# Nanobody mutations against a cyanobacterial diaminopimelate epimerase

Target, diaminopimelate epimerase from Cyanophyceae: MSARLTPRLSFHKYQGLGNDFILVDNRWQSQPCLSPEEAVALCDRRFGVGADGVIFLLPGQEGADFSMRLFNSDGSEAEMCGNGIRCLARFLQDLGIPGRDGAYQIHTLAGRIVPQ

Starting nanobody, numbered sequentially along the chain: QVQLQESGGGSVQPGGSLTLSCAASGYTSDNIVFGWFRQAPGKENEGVAAIRTRTGETTYADSVKGRFTISRDNAKDTVYLRMNSLKPEDTAIYYCASWEDVSDGEEFEMYWGQGTQVTVSS

Predicted structure:
Amino acid sequence: MSARLTPRLSFHKYQGLGNDFILVDNRWQSQPCLSPEEAVALCDRRFGVGADGVIFLLPGQEGADFSMRLFNSDGSEAEMCGNGIRCLARFLQDLGIPGRDGAYQIHTLAGRIVPQ
Amino acid sequence: QVQLQESGGGSVQPGGSLTLSCAASGYTSDNIVFGWFRQAPGKENEGVAAIRTRTGETTYADSVKGRFTISRDNAKDTVYLRMNSLKPEDTAIYYCASWEDVSDGEEFEMYWGQGTQVTVSS
């Protein structure tokens, strides 16, 4: 493992409709703060925290308010996940960030998504 | 502030034994999970063993079951990984990690050690 494993990161675990995700406020940089390998370790239900994936709240791009990246528990990257985007919207609300006209404009690898 | 420090790595012949230590300090919860992970060159990070402080429950990867034992001392300041019957495929950097099990939506922190090298040469 590279020296990019940090000794301290803050995470939040959310559950929705049969899925659970680990969310990280990653708004101060455009790249996920964990590698896919680190996400696999964190998501491992036997040896780690346990989750279906890690969702990174990233700065917006292409006119969106925010961006989302999602590493699945197997290390693959998902382009979008409906339950994941709902967890992200809840996370934004918990962070006290109001939606623009009641919605969030989120850039994803699958395109622009507007959760409420 | 939680601090984790691994020690006990080294070189050993196949069939040999090593015990890794993870000195842990600074945690304030009794609901901590300690895990050992390893990464071999060019391979993915994999979980090896975990122990839950509240229940004492232990978990092992299939590849090490029966050969490795995770334990924690009575003072709860050190976690051990006793590795017996070592094989060349056990060669890796071994990392200690910890995290607090918390309620839905609550913040938690995960800590990683710096890693300790284990080399099993044939």

All structures and binding effects described here were predicted by computation, and none was measured.

## 1. Thr59→Val + Tyr111→Asp

This mutant, changed in CDR2 and CDR3, ranked worse than the starting nanobody, which remained the template. Neither could be placed reliably on the target, so contacts offered no explanation.

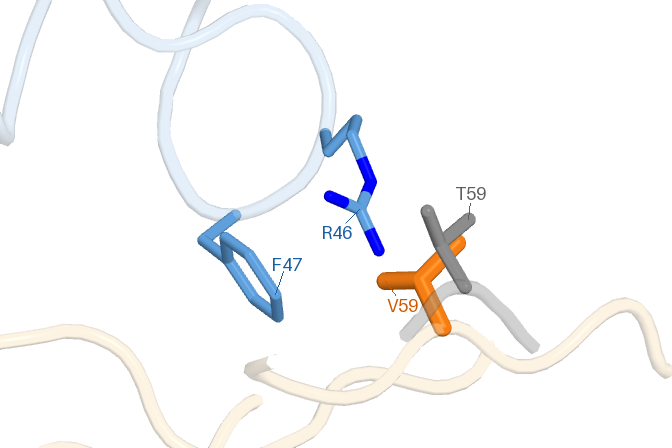
Thr59→Val with target Arg46 and Phe47, showing the old side chain in gray, the new one in orange and target residues in blue. Dashes in these pictures mark polar contacts in a single prediction; some don't hold up in repeat predictions, and the text doesn't count them.

## 2. Glu107→Leu

Predicted binding was weaker with Glu107→Leu. Swapping this CDR3 acid for a hydrophobic side chain left the binding mode unresolved, and the mutation was dropped.

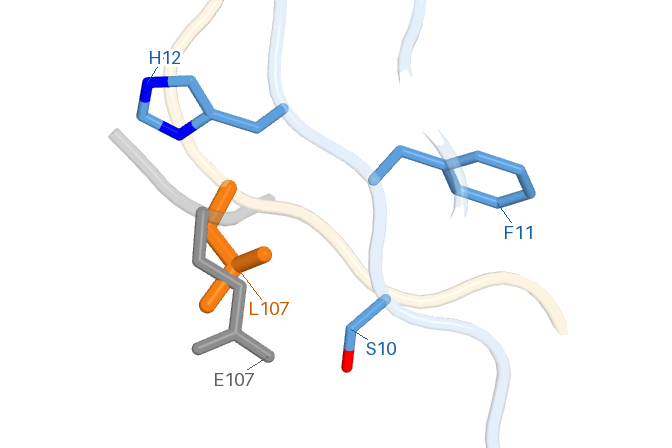
Glu107→Leu with target Ser10, Phe11 and His12.

## 3. Asp104→Gly

Asp104→Gly gave a predicted loss. It removed a charge from CDR3 and probably loosened the loop, but without a trustworthy complex the cause stayed unknown.

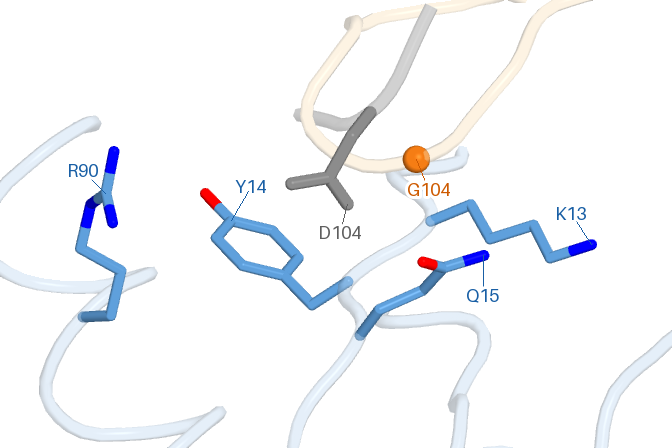
Asp104→Gly with target Lys13, Tyr14, Gln15 and Arg90.

## 4. Glu106→Asn

Glu106→Asn was expected to reduce affinity. A shorter, neutral side chain here in CDR3 produced no dependable placement either, and the starting sequence stayed as the template.

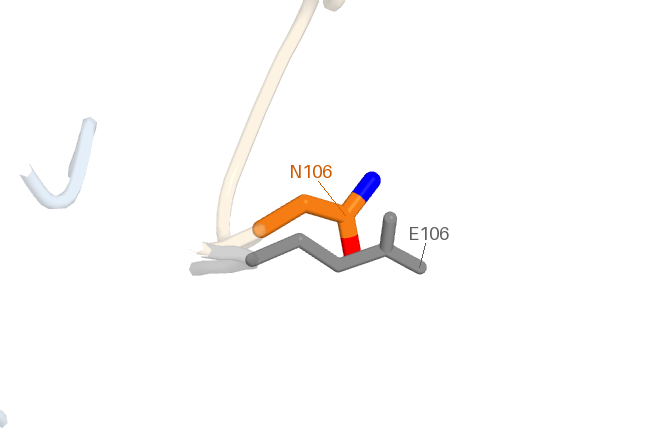
Glu106→Asn, with no target residue near enough to draw.

## 5. Phe108→Ser

With Phe108→Ser, the modelled interaction got much stronger, and this mutant became the template. The nanobody now had a well-defined position, with Ser108 in CDR3 lying against target Phe11 and making a backbone-to-backbone hydrogen bond to it.

Such bonds let a loop pair with the edge of a target strand. They do not need a serine side chain, so the benefit may have come from shedding a bulky ring that hindered the loop's fit.

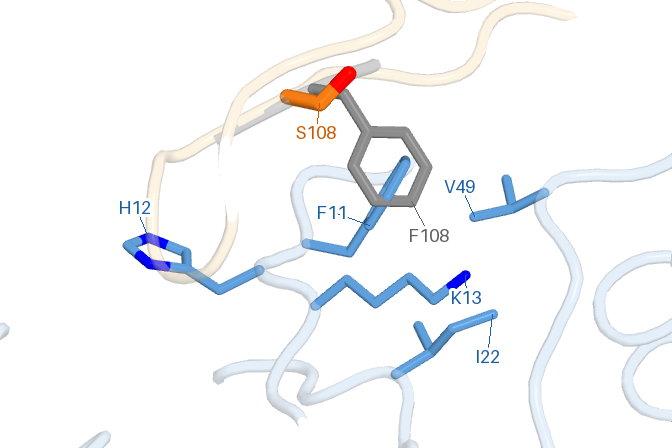
Phe108→Ser with target Phe11, His12, Lys13, Ile22 and Val49.

## 6. Glu107→Gln + Ser108→Tyr

The pair ranked far worse than the Ser108 template and was discarded. Gln107 still rested on target His12, Tyr108 kept the backbone bond and packing with target Phe11, and binder Val102 gained contact with target Phe11 and Lys13. These contacts did not explain the drop. Renewed bulk at 108 was a plausible cause, but so was the lost charge at 107.

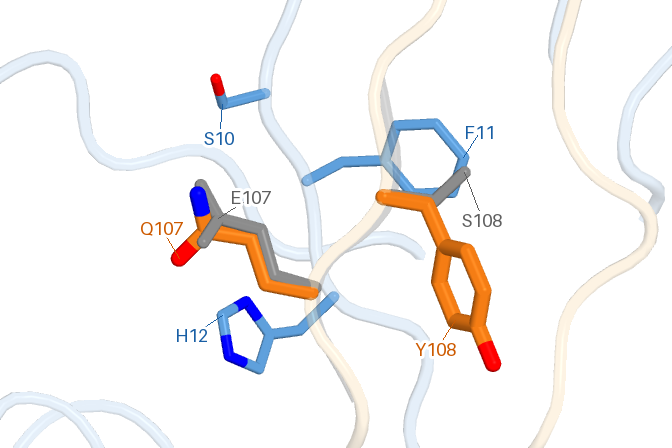
Ser108→Tyr and Glu107→Gln with target Ser10, Phe11 and His12.

## 7. Ser108→Ile + Glu109→Trp

This combination brought a large predicted loss. Ile108 preserved the contacts with target Phe11. Trp109 spread over target Arg8, Leu9 and Ser10 but gave up the glutamate's hydrogen bond to Ser10, while binder Lys65 came close to the like-charged target Arg46. The lost bond, the repulsion or the branched side chain at 108 could each have contributed.

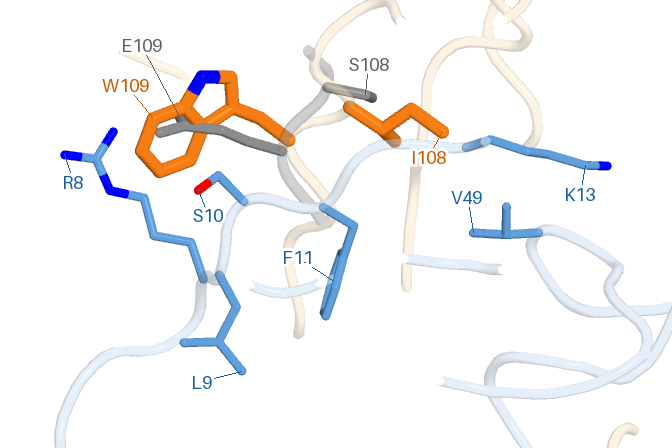
Glu109→Trp and Ser108→Ile with target Arg8, Leu9, Ser10, Phe11, Lys13 and Val49.

## 8. Ala50→Glu + Tyr111→Phe

Predicted binding was far weaker for this mutant, and the complex was no longer reliably defined. In the template, Ala50 in CDR2 only grazed target Arg46 and Phe47, while Tyr111 lay against target Thr6 and Arg8. A glutamate may have been too large or too charged beside the Phe47 ring, although its effect could not be separated from removal of the tyrosine hydroxyl.

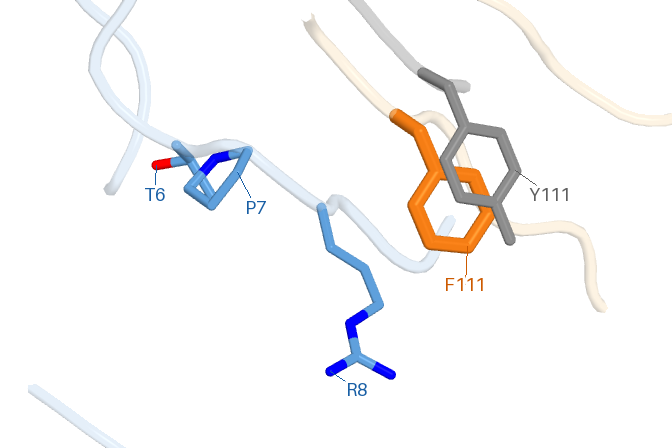
Tyr111→Phe with target Thr6, Pro7 and Arg8.

## 9. Gly105→Lys

Gly105→Lys was expected to reduce affinity sharply. The glycine backbone had hydrogen-bonded to target His12 and Lys13. Lysine kept the Lys13 bond, packed against target Tyr14 and formed a salt bridge with target Asp94, but it lost the His12 bond and approached the positive target Arg90. The salt bridge apparently could not offset those costs, and glycine may also suit a backbone shape that lysine adopts less easily.

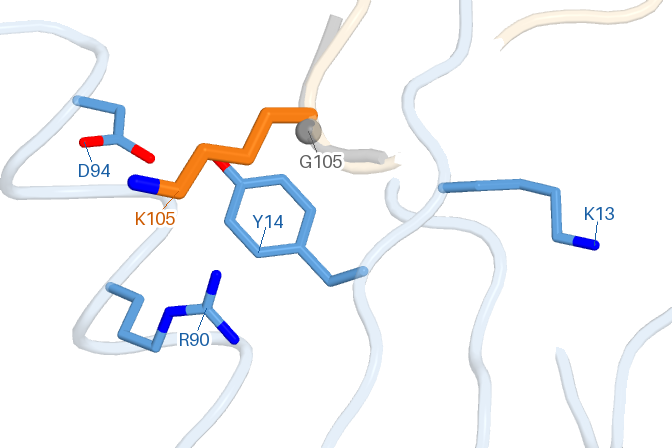
Gly105→Lys with target Lys13, Tyr14, Arg90 and Asp94.

## 10. Trp99→Glu + Gly105→Ile

These mutations made the modelled interaction much weaker and left no credible binding mode. Trp99 in CDR3 had covered a largely nonpolar target patch of Phe11, Phe47, Gly48 and Val49, where a carboxylate would probably be costly to bury. Ile105 also put a branched residue where glycine had bonded to the target strand. Either could have been responsible.

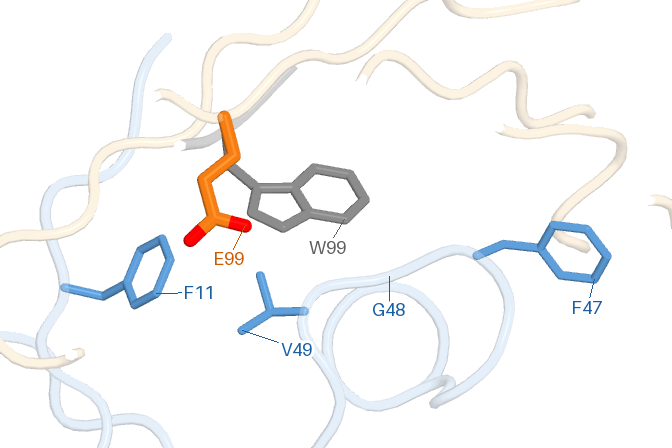
Trp99→Glu, overlaid on the earlier design's pose, with target Phe11, Phe47, Gly48 and Val49.

## 11. Glu109→Leu

On its own, Glu109→Leu ranked far worse than the template. The glutamate had packed against target Ser10 and hydrogen-bonded to it, whereas the leucine mutant could not be positioned with confidence. Leucine's side chain cannot make that bond. Together with the Trp109 mutant, this suggested that the exposed face of the strand favors a polar or acidic partner.

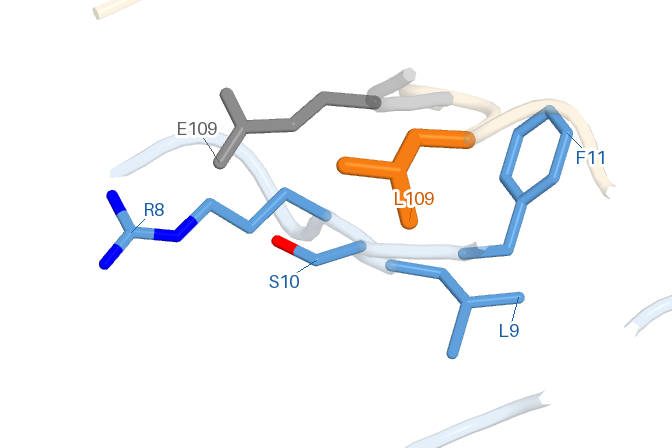
Glu109→Leu, overlaid on the earlier design's pose, with target Arg8, Leu9, Ser10 and Phe11.

## 12. Trp99→Ile + Glu106→Tyr

A large predicted loss followed Trp99→Ile + Glu106→Tyr, again without a dependable complex. Isoleucine kept position 99 hydrophobic but replaced a flat ring with a branched shape. Glu106 had only brushed target Phe11, His12 and Lys13, so any harm from tyrosine may have come through loop shape or charge. The two effects could not be disentangled.

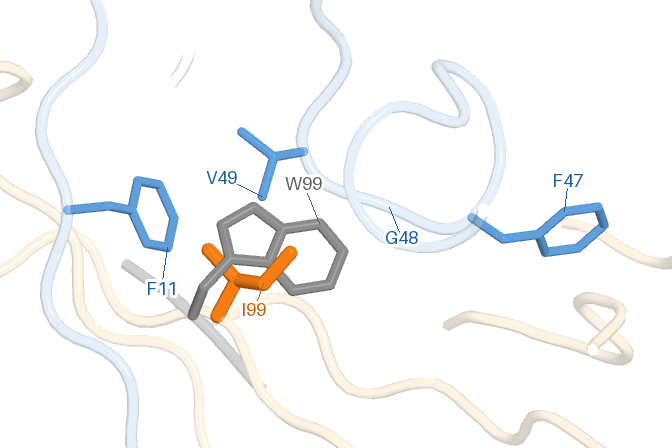
Trp99→Ile with target Phe11, Phe47, Gly48 and Val49.

## 13. Asp104→Tyr

Asp104→Tyr left predicted binding essentially unchanged, and the template kept its aspartate. Asp104 had formed a salt bridge with target Arg90 and a hydrogen bond to the backbone of target Gln15. Tyrosine instead lay across target Lys13, Tyr14, Gln15 and Asp20, hydrogen-bonding to Asp20. The two sets of interactions seemed to be worth about the same.

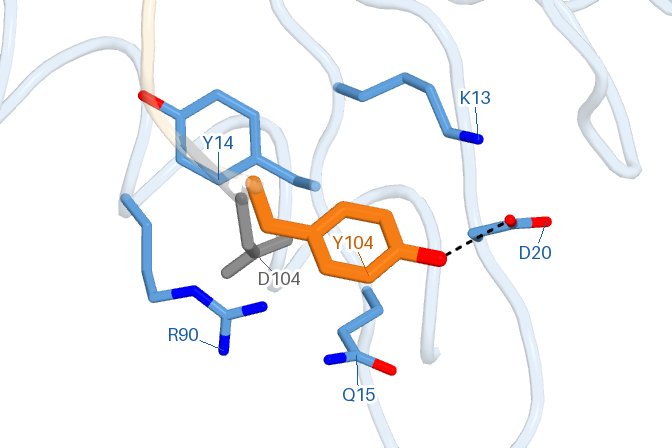
Asp104→Tyr with target Lys13, Tyr14, Gln15, Asp20 and Arg90.

## 14. Val102→Pro + Ser108→Phe

This mutant ranked far worse and was set aside. Pro102 touched target Lys13 and Val49, where valine had made no lasting contact. Phe108 kept the backbone bond and extended its packing from target Phe11 to His12, Ile22 and Val49.

Elsewhere, binder Asn45 reached target Met1, the hydrogen bond to target Ser10 passed from binder Glu109 to Glu107, and binder Trp112 lost contact with target Arg8. The ring, the rigid proline or both may have shifted the loop along the strand, outweighing the added packing.

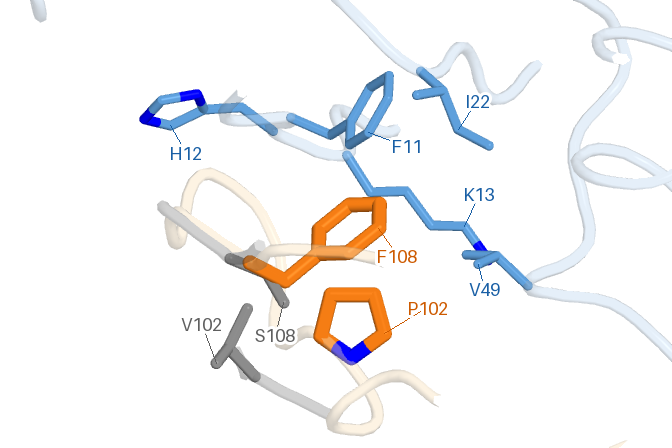
Ser108→Phe and Val102→Pro with target Phe11, His12, Lys13, Ile22 and Val49.

## 15. Trp99→Tyr + Gly105→Thr

Predicted binding was weaker with this pair, so the Ser108 template stood. Tyr99 lost contact with target Phe47 but retained Phe11, Gly48 and Val49, adding a hydrogen bond to the Gly48 backbone. Thr105 kept the glycine's backbone bonds and touched target Tyr14.

Binder Glu107 gained packing with target Ser10, and binder Glu109 a salt bridge with target Arg8. However, binder Asp104 lost its links to target Gln15 and Arg90, perhaps because the neighboring threonine reshaped the loop.

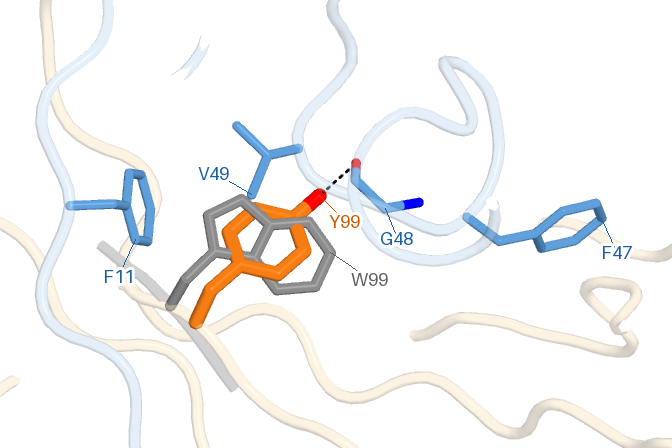
Trp99→Tyr with target Phe11, Phe47, Gly48 and Val49.

## 16. Thr58→Ile + Met110→Leu

Thr58→Ile + Met110→Leu was expected to enhance affinity, and both mutations entered the template. Position 58 in CDR2 made no persistent target contact before or after. In CDR3, Leu110 kept methionine's backbone bond to target Leu9 and its packing against target Leu42, and also reached target Phe11. A less flexible hydrophobic side chain may have fitted this nonpolar spot better, though an indirect contribution from Ile58 remained possible.

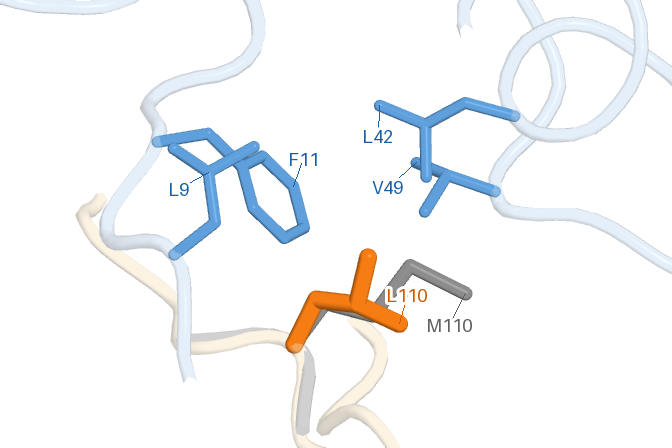
Met110→Leu with target Leu9, Phe11, Leu42 and Val49.

## 17. Trp99→His + Ser103→Gly

These CDR3 mutations gave a predicted gain over the Ile58/Leu110 template and were kept. His99 touched only target Val49, giving up tryptophan's contacts with Phe11, Phe47 and Gly48, and binder Leu110 lost its contact with target Phe11. Gly103, like the serine, merely skimmed target Lys13.

The contacts therefore did not account for the improvement. A smaller ring or a more flexible turn might have eased the loop into place, but neither mutation was tested alone.

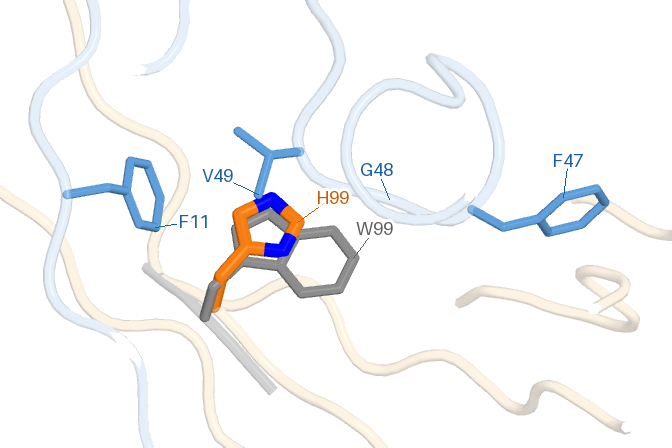
Trp99→His with target Phe11, Phe47, Gly48 and Val49.

## The best design and what the target favors

The best design carried Thr58→Ile + Trp99→His + Ser103→Gly + Phe108→Ser + Met110→Leu. It ranked far better than the start and had a confidently predicted interface.

Final sequence: QVQLQESGGGSVQPGGSLTLSCAASGYTSDNIVFGWFRQAPGKENEGVAAIRTRTGEITYADSVKGRFTISRDNAKDTVYLRMNSLKPEDTAIYYCASHEDVGDGEESELYWGQGTQVTVSS

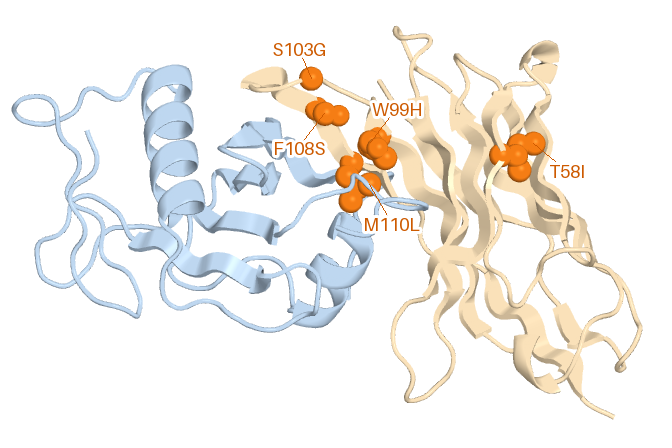
The whole final complex, with the target in pale blue, the binder in pale orange and side chains that differ from the start as orange spheres.

The predictions favored a CDR3 that runs along the target strand and pairs with its backbone. Binder Gly105 and Glu106 bonded to target Lys13, Ser108 to Phe11, Leu110 to Leu9, and framework Trp112 to Pro7. A small side chain at 108 was the clearest preference, and glycine did best at 105.

Around that pairing, the models favored an acid at binder position 109, facing target Arg8 and Ser10, and leucine at 110, facing target Leu42. Position 104 accepted either aspartate toward target Arg90 or tyrosine toward target Asp20. Binder Tyr111 covered target Thr6 and Arg8, while binder Phe37, Ala50, Thr59 and Ala61 packed around target Phe47. At 99, beside target Val49, histidine was enough when accompanied by Gly103.

The predictions argued against hydrophobic replacements at 109, a positive charge at 105 near target Arg90, and bulk at 108. Acids at 50 or 99 also looked unfavorable, though both were tested only alongside other mutations. Added packing often failed to improve predicted binding, so keeping the loop's fit along the strand appeared to matter more than covering extra surface.